Designing a minibinder against a carrier domain protein

The target is a carrier domain-containing protein from Alphaproteobacteria, possibly just one domain of it.

Target sequence: MLPVEPVENNNNMIDTIRRLLAQNGKLHAPIEKISNSADLYDAGLTPFAAIRVMLALEEAFDVEFPPEMLRRQSFSSIDAISACLAQATPIAKLRRAA

Starting binder, 81 residues: NRKREEIRKKIEKEEKKLEKLKKEFRELIKDNPEAREEFIEDYEELEELLKENAGDPRIVLRILIFFNNFLEEEIEKAKNQ

Predicted structure:
């Protein structure tokens, strides 16, 4: 039942973040032209697109963002989203290979 | 049941906050037709998102918190321009 997991979980996380941004972000540029550190609101992310991305991320990673992460800065860049996901993901999931 | 009542109280609190923030923001942008149009569209989209997730009060609460935080920031920007 389990799919073959990629060795590079961080690359999988970034790829998933980029895909969900492309699908939900309504960005002004193709996602491949947006660097990991670029400001997503400058690229066209609206508060509703950010909320839809948040919900899509929660579903894709099976996590629940805590209330302190429900703010503009958490979704300001791909790097910011990645950091929030790392913090929101239960340690047991991160250490499954142990 | 206590957790469900607690979440509903938090939702009610955030809904009251949203109404207050909406009134404040509308006043700040009343003379800006582009901002008014954008806010109308944003609020319609918020209502759609809340409808889509109405079956899960925990998700509804998080949507409201997120939007209220965004709106507070937009209000602060409008006051400082």
């Amino acid at each position: 039942m389990l799919p073959v997991e990629p060795v590079e979980n961080n690359n999988n996380m970034i790829d998933t973040i980029r895909r969900l941004l492309a699908q939900n972000g309504k960005l002004h540029a193709p996602i491949e032209k947006i660097s990991n550190s670029a400001d997503l609101y400058d690229a066209g992310l609206t508060p509703f697109a950010a909320i839809r991305v948040m919900l899509a991320l929660e579903e894709a990673f099976d996590v629940e963002f805590p209330p302190e992460m429900l703010r503009r800065q958490s979704f300001s860049s791909i790097d910011a989203i990645s950091a929030c996901l790392a913090q929101a993901t239960p340690i047991a999931k991160l250490r499954r290979a142990a | 049941n206590r957790k469900r009542e607690e979440i509903r109280k938090k939702i009610e609190k955030e809904e009251k906050k949203l109404e207050k923030l909406k009134k404040e923001f509308r006043e700040l942008i009343k003379d800006n037709p582009e901002a008014r149009e954008e806010f109308i569209e944003d609020y319609e989209e918020l209502e759609e998102l809340l409808k889509e997730n109405a079956g899960d009060p925990r998700i509804v609460l998080r949507i409201l918190i997120f939007f209220n935080n965004f709106l507070e920031e937009e209000i602060e920007k409008a006051k400082n321009q």

The target's site is largely helical. Pro47, Phe48, Ala50, Ile51, Met54, Leu55, Leu70 and Phe75 supply nonpolar surface, while Glu58, Glu64 and Arg72 supply charge. The binder faces it with its second and third helices. All structures and outcomes here are predictions from a model, untested at the bench. Each mutant is made from the best design so far, the incumbent, and compared with it.

What does L46V+F66M do to the starting design?

Prediction: It is superior by the score and becomes the incumbent. On the binder's third helix, Met66 keeps the phenylalanine's target partners: Ala50, Ile51, Met54, Leu70 and Phe75. On the second, Leu46 rested against the target's Phe48, whereas Val46 only grazes Phe48 and Ile51. Flexible methionine may fit better than a rigid ring, but either mutation could be responsible.

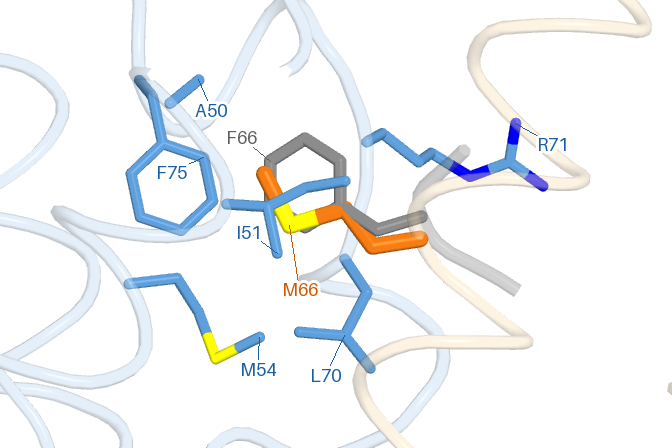
F66M, with the old side chain gray, the new one orange, and target residues including Ile51, Met54 and Leu70 blue. The close-ups each come from a single predicted structure, whose polar contacts are dashed; a bond that most other predictions lack is treated as absent in the text.

How does E45Q+P57I fare?

Prediction: The pair is computed to be favorable and is carried forward. Binder residue 45 loses its charge but still lies against the target's Phe48. Residue 57, in the third helix, has no lasting target contact in either form, and the binder's Leu49 loses touch with the target's Arg52. These contacts do not explain the gain.

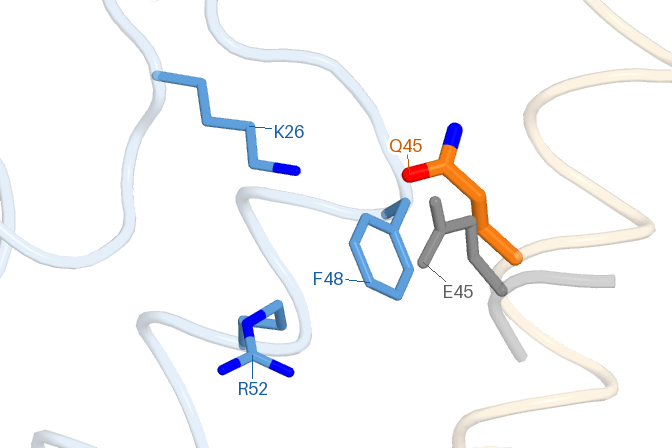
E45Q beside target Lys26, Phe48 and Arg52.

What should we expect from V46S+E52K+E74L?

Prediction: This mutant is far inferior by the score, so the incumbent stays. The binder's Ser46 sits against the target's Phe48, and Lys52 gives up a faint contact with target Arg52. Leu74 trades a salt bridge to target Arg72 for a brush with Pro47. The lost charge pair may be costly, as may a polar serine on nonpolar surface.

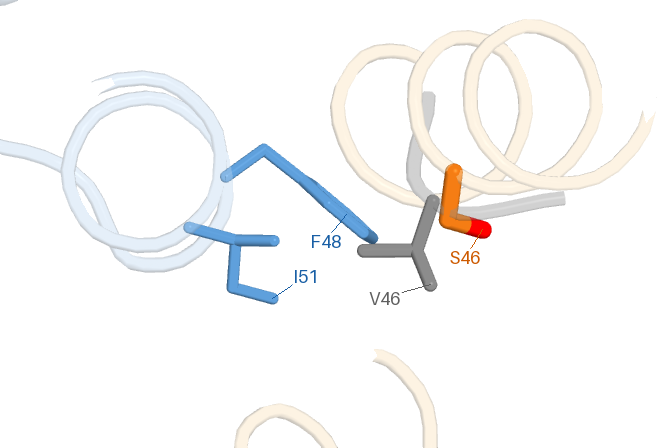
V46S beside target Phe48 and Ile51.

Suppose the third helix takes I63E+F70A+E74Q. What follows?

Prediction: The set is computed to be highly unfavorable, and the binder can no longer be placed reliably. In the incumbent, Ile63 touches the target's Ile51 and Leu55, Phe70 covers its Tyr41, Pro47, Ala50 and Arg72, and Glu74 pairs with that arginine. Putting charge against nonpolar surface while removing a ring and a salt bridge probably asks too much.

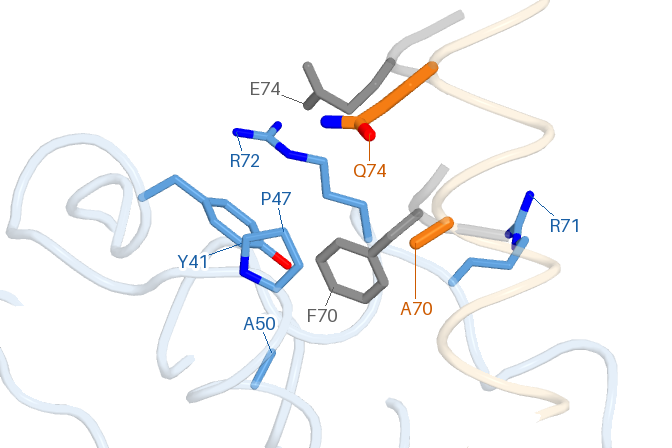
F70A+E74Q with target Tyr41, Pro47, Ala50 and Arg72.

And what of R62H+M66K?

Prediction: By the score it is far inferior, and its bound arrangement is uncertain. The incumbent's Arg62 forms salt bridges with target Glu58 and Glu64, while its Met66 lies among nonpolar side chains. Burying a lysine there would probably be expensive, though the histidine may contribute too.

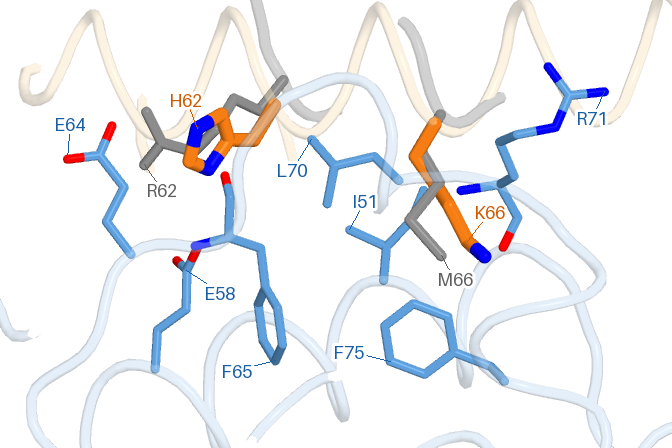
R62H+M66K with target Ile51, Glu58, Glu64, Leu70 and Phe75.

Does K16A, in the first helix, make a difference?

Prediction: It is computed to be about neutral and is not kept. Neither lysine nor alanine at this position holds a contact with the target.

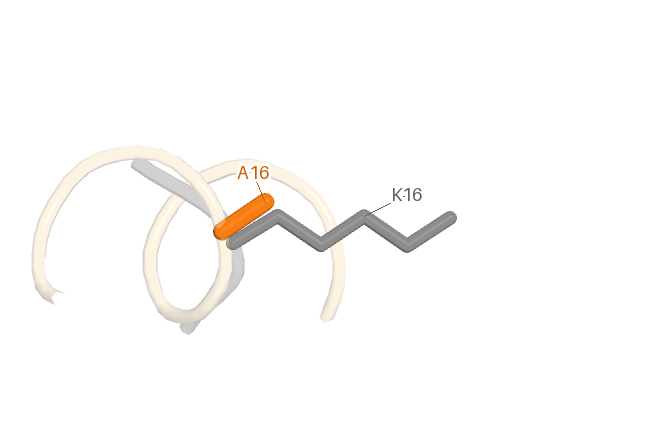
K16A, with no target residue near enough to draw.

What happens with R62A alone?

Prediction: The mutant is about level by the score, and the incumbent remains. Binder residue 62 loses its salt bridges and its contact with target Leu70, touching Met54 instead. Meanwhile the binder's Arg58 gains a salt bridge to target Glu58 and leans on Glu64, which may compensate.

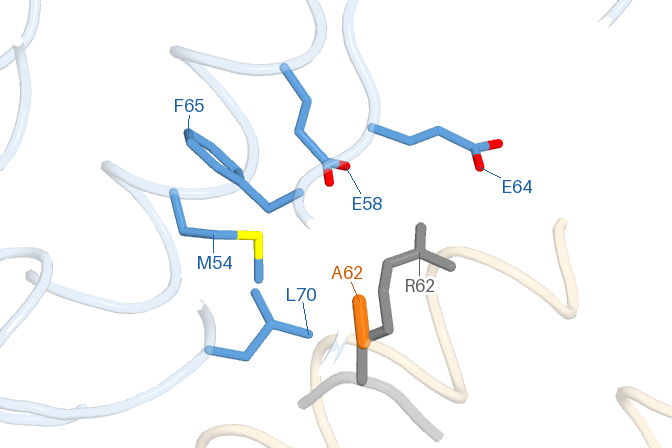
R62A near target Met54, Glu58, Glu64 and Leu70.

How does R62L compare with the incumbent?

Prediction: It is inferior by the score and is dropped. Leu62 exchanges the salt bridges for nonpolar contact with target Met54, retaining Leu70, and the binder's Arg58 again reaches Glu58. Since alanine is tolerated, lost charge alone is a poor explanation. Perhaps a bulky nonpolar group keeps water from the target's glutamates without offering them a partner.

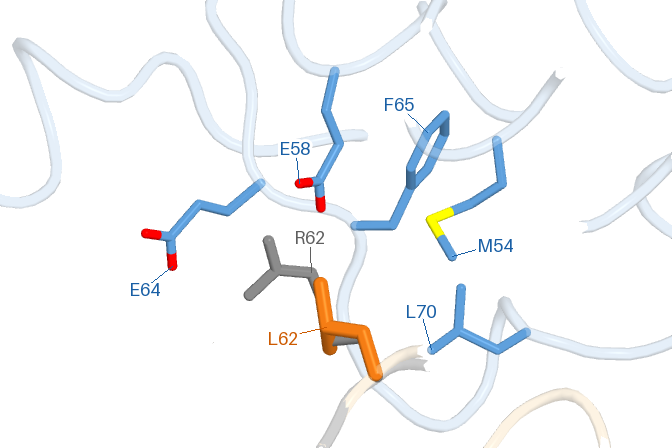
R62L near target Met54, Glu58, Glu64 and Leu70.

Where does V46L+F67M+K77D land?

Prediction: The combination is computed to be unfavorable and is set aside. The binder's Leu46 only skims target Phe48, and Met67 meets target Ile51 as the phenylalanine did. Asp77 removes a positive charge near target Arg72 but forms no stable contact, while binder Ile65 gains target Pro67. Nothing here clearly accounts for the loss.

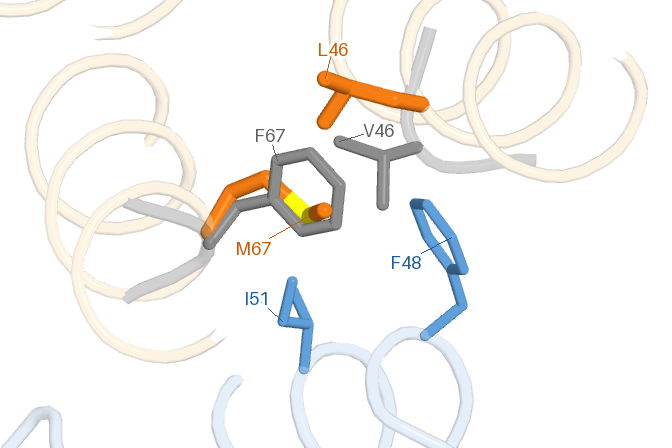
V46L+F67M beside target Phe48 and Ile51.

What does one added hydroxyl, F67Y, do?

Prediction: This mutant is superior by the score and takes over as incumbent. Tyr67 keeps the contact with target Ile51 and adds Pro47. The binder's Asp42 also settles against target Phe48 and hydrogen bonds to its backbone. The gain belongs to this one mutation, and may come partly from better seating of the second helix.

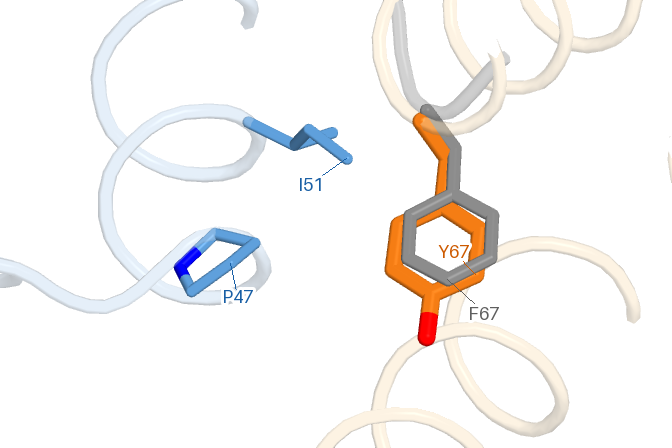
F67Y beside target Pro47 and Ile51.

Which way does I59L+Y67H move the design?

Prediction: It is computed to be unfavorable, so neither mutation stays. Leu59 preserves the contact with target Leu55, but His67 loses target Pro47 and scarcely reaches Ile51. The binder's Arg62 loses its salt bridge to Glu64, and its Ile63 and Ile65 part from target Leu55 and Leu70, respectively. The smaller, more polar ring may loosen the fit, although its effect is not isolated.

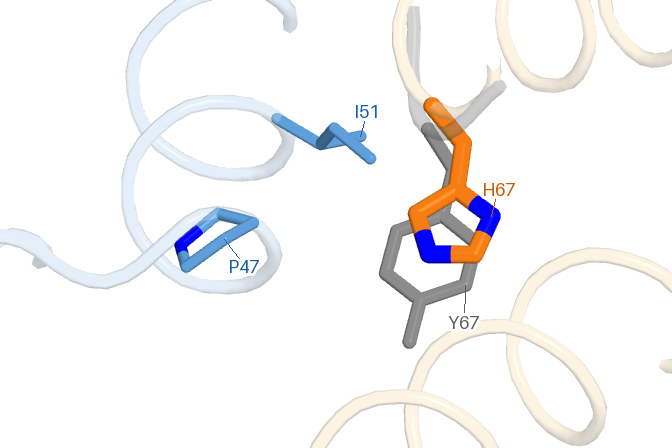
Y67H beside target Pro47 and Ile51.

What would you guess for R62K+E73V+N80A?

Prediction: Superior by the score, this becomes the incumbent. Lys62 maintains the salt bridges to target Glu58 and Glu64, Val73 rests on target Arg72 as the glutamate did, and residue 80 stays out of contact. The binder's Asn69 shifts its hydrogen bond from the backbone of target Leu70 to that of Arg72, and its Arg58 loses a salt bridge to Glu64. No single mutation can be credited.

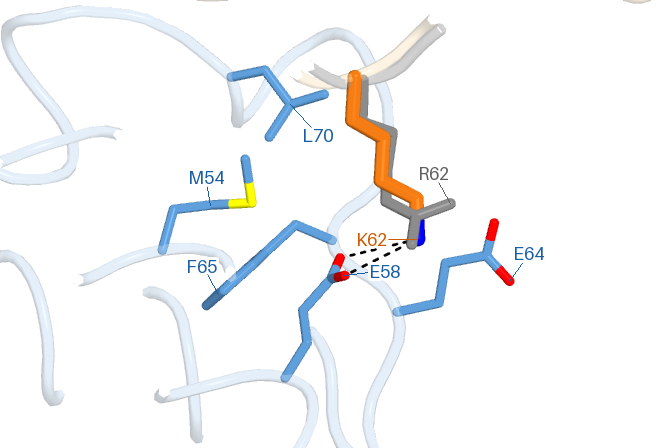
R62K near target Met54, Glu58, Glu64 and Leu70.

How about D42G+L49F, both in the second helix?

Prediction: The pair is computed to be roughly neutral and is not adopted. Gly42 gives up hydrogen bonds to target Thr46 and the Phe48 backbone, along with packing against Pro47 and Phe48. Where Leu49 touched only target Phe48, Phe49 also reaches Ile51, Arg52 and Leu55. A loss and a gain may be cancelling.

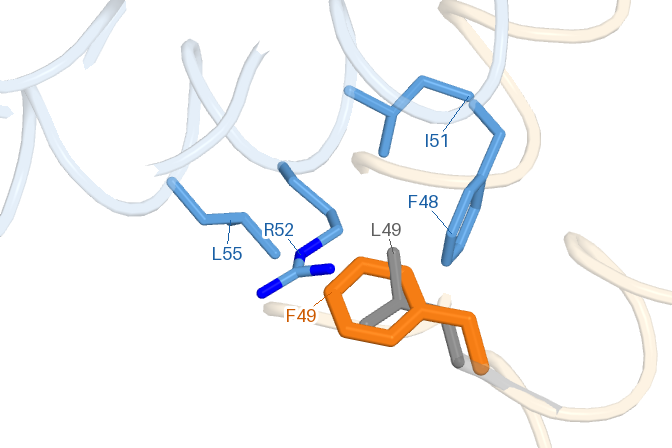
L49F with target Phe48, Ile51, Arg52 and Leu55.

What comes of L49F+K62I+F70Y?

Prediction: The score puts it far inferior to the incumbent. Here Phe49 adds only target Ile51. Ile62 loses the salt bridges and lies on target Met54 and Leu70, leaving the glutamates to binder Arg58. Tyr70 retains only Pro47 among the phenylalanine's target partners, and binder Asp42 loses its hold on Pro47 and Phe48. Both a bulky nonpolar residue at 62 and a displaced ring at 70 are plausible causes.

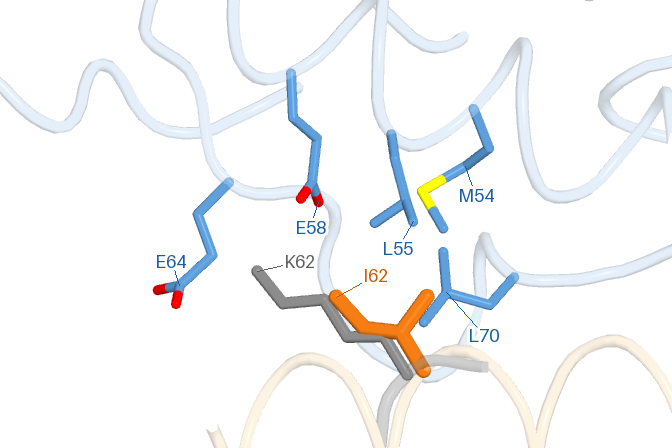
K62I near target Met54, Leu55, Glu58, Glu64 and Leu70.

What is the effect of I65E+M66K+K77Y?

Prediction: It is computed to be strongly unfavorable, with no dependable placement of the binder. The incumbent's Ile65 and Met66 both touch target Leu70, and its Lys77 sits near Arg72. Charges at 65 and 66 probably disrupt the nonpolar center of the interface. Both mutants containing M66K behave this way, though neither tests it alone.

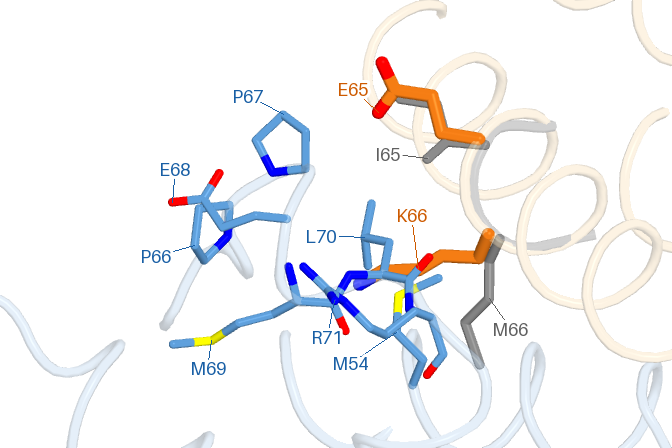
I65E+M66K, laid onto the incumbent's pose, with target Met54, Pro67, Leu70 and Arg71.

How does a larger ring, F70W, fare?

Prediction: It is inferior by the score, and Phe70 stays. Trp70 keeps target Tyr41, Pro47 and Arg72 but exchanges Ala50 for Thr46. Binder Leu49 gains target Ile51, and binder Glu74 gains a salt bridge to Arg72. Added contacts need not mean a better design, and the bigger ring may simply sit less snugly.

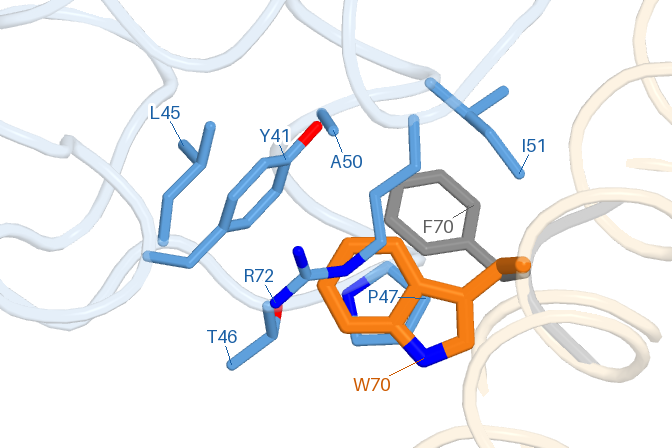
F70W with target Tyr41, Thr46, Pro47, Ala50 and Arg72.

The best design overall carries E45Q+L46V+P57I+R62K+F66M+F67Y+E73V+N80A. It is far superior to the start by the score, and its interface is predicted with confidence.

Final sequence: NRKREEIRKKIEKEEKKLEKLKKEFRELIKDNPEAREEFIEDYEQVEELLKENAGDIRIVLKILIMYNNFLEVEIEKAKAQ

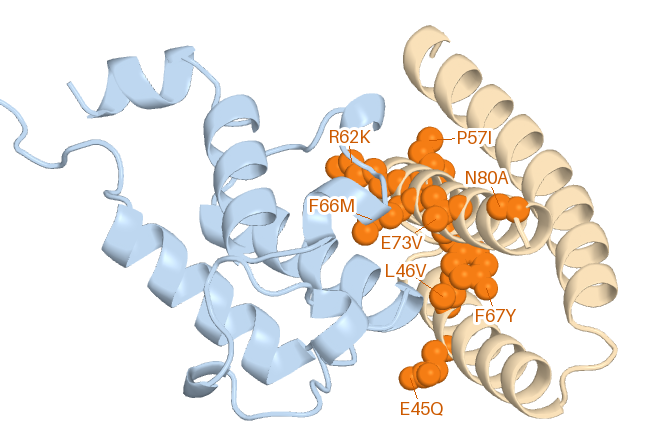
The final complex, with the target pale blue, the binder pale orange, and side chains that differ from the start as orange spheres.

What, then, does this target want from a binder? The predictions favor a third helix with a nonpolar face: Ile59, Ile63, Ile65 and Met66 over the target's Ile51, Met54, Leu55 and Leu70. Around the target's Pro47, they prefer tyrosine to phenylalanine at binder position 67, and phenylalanine to tryptophan at 70. Lysine or arginine at 62 suits the target's Glu58 and Glu64, though alanine is tolerated. The binder's Gln45, Val46 and Leu49 gather around target Phe48, while its Asp42 and Asn69 hydrogen bond to the target backbone.

The predictions disfavor a bulky nonpolar residue at binder position 62. On the weaker evidence of combined mutations, they also argue against charge at 63, 65 or 66, histidine or methionine at 67, and alanine or tyrosine at 70.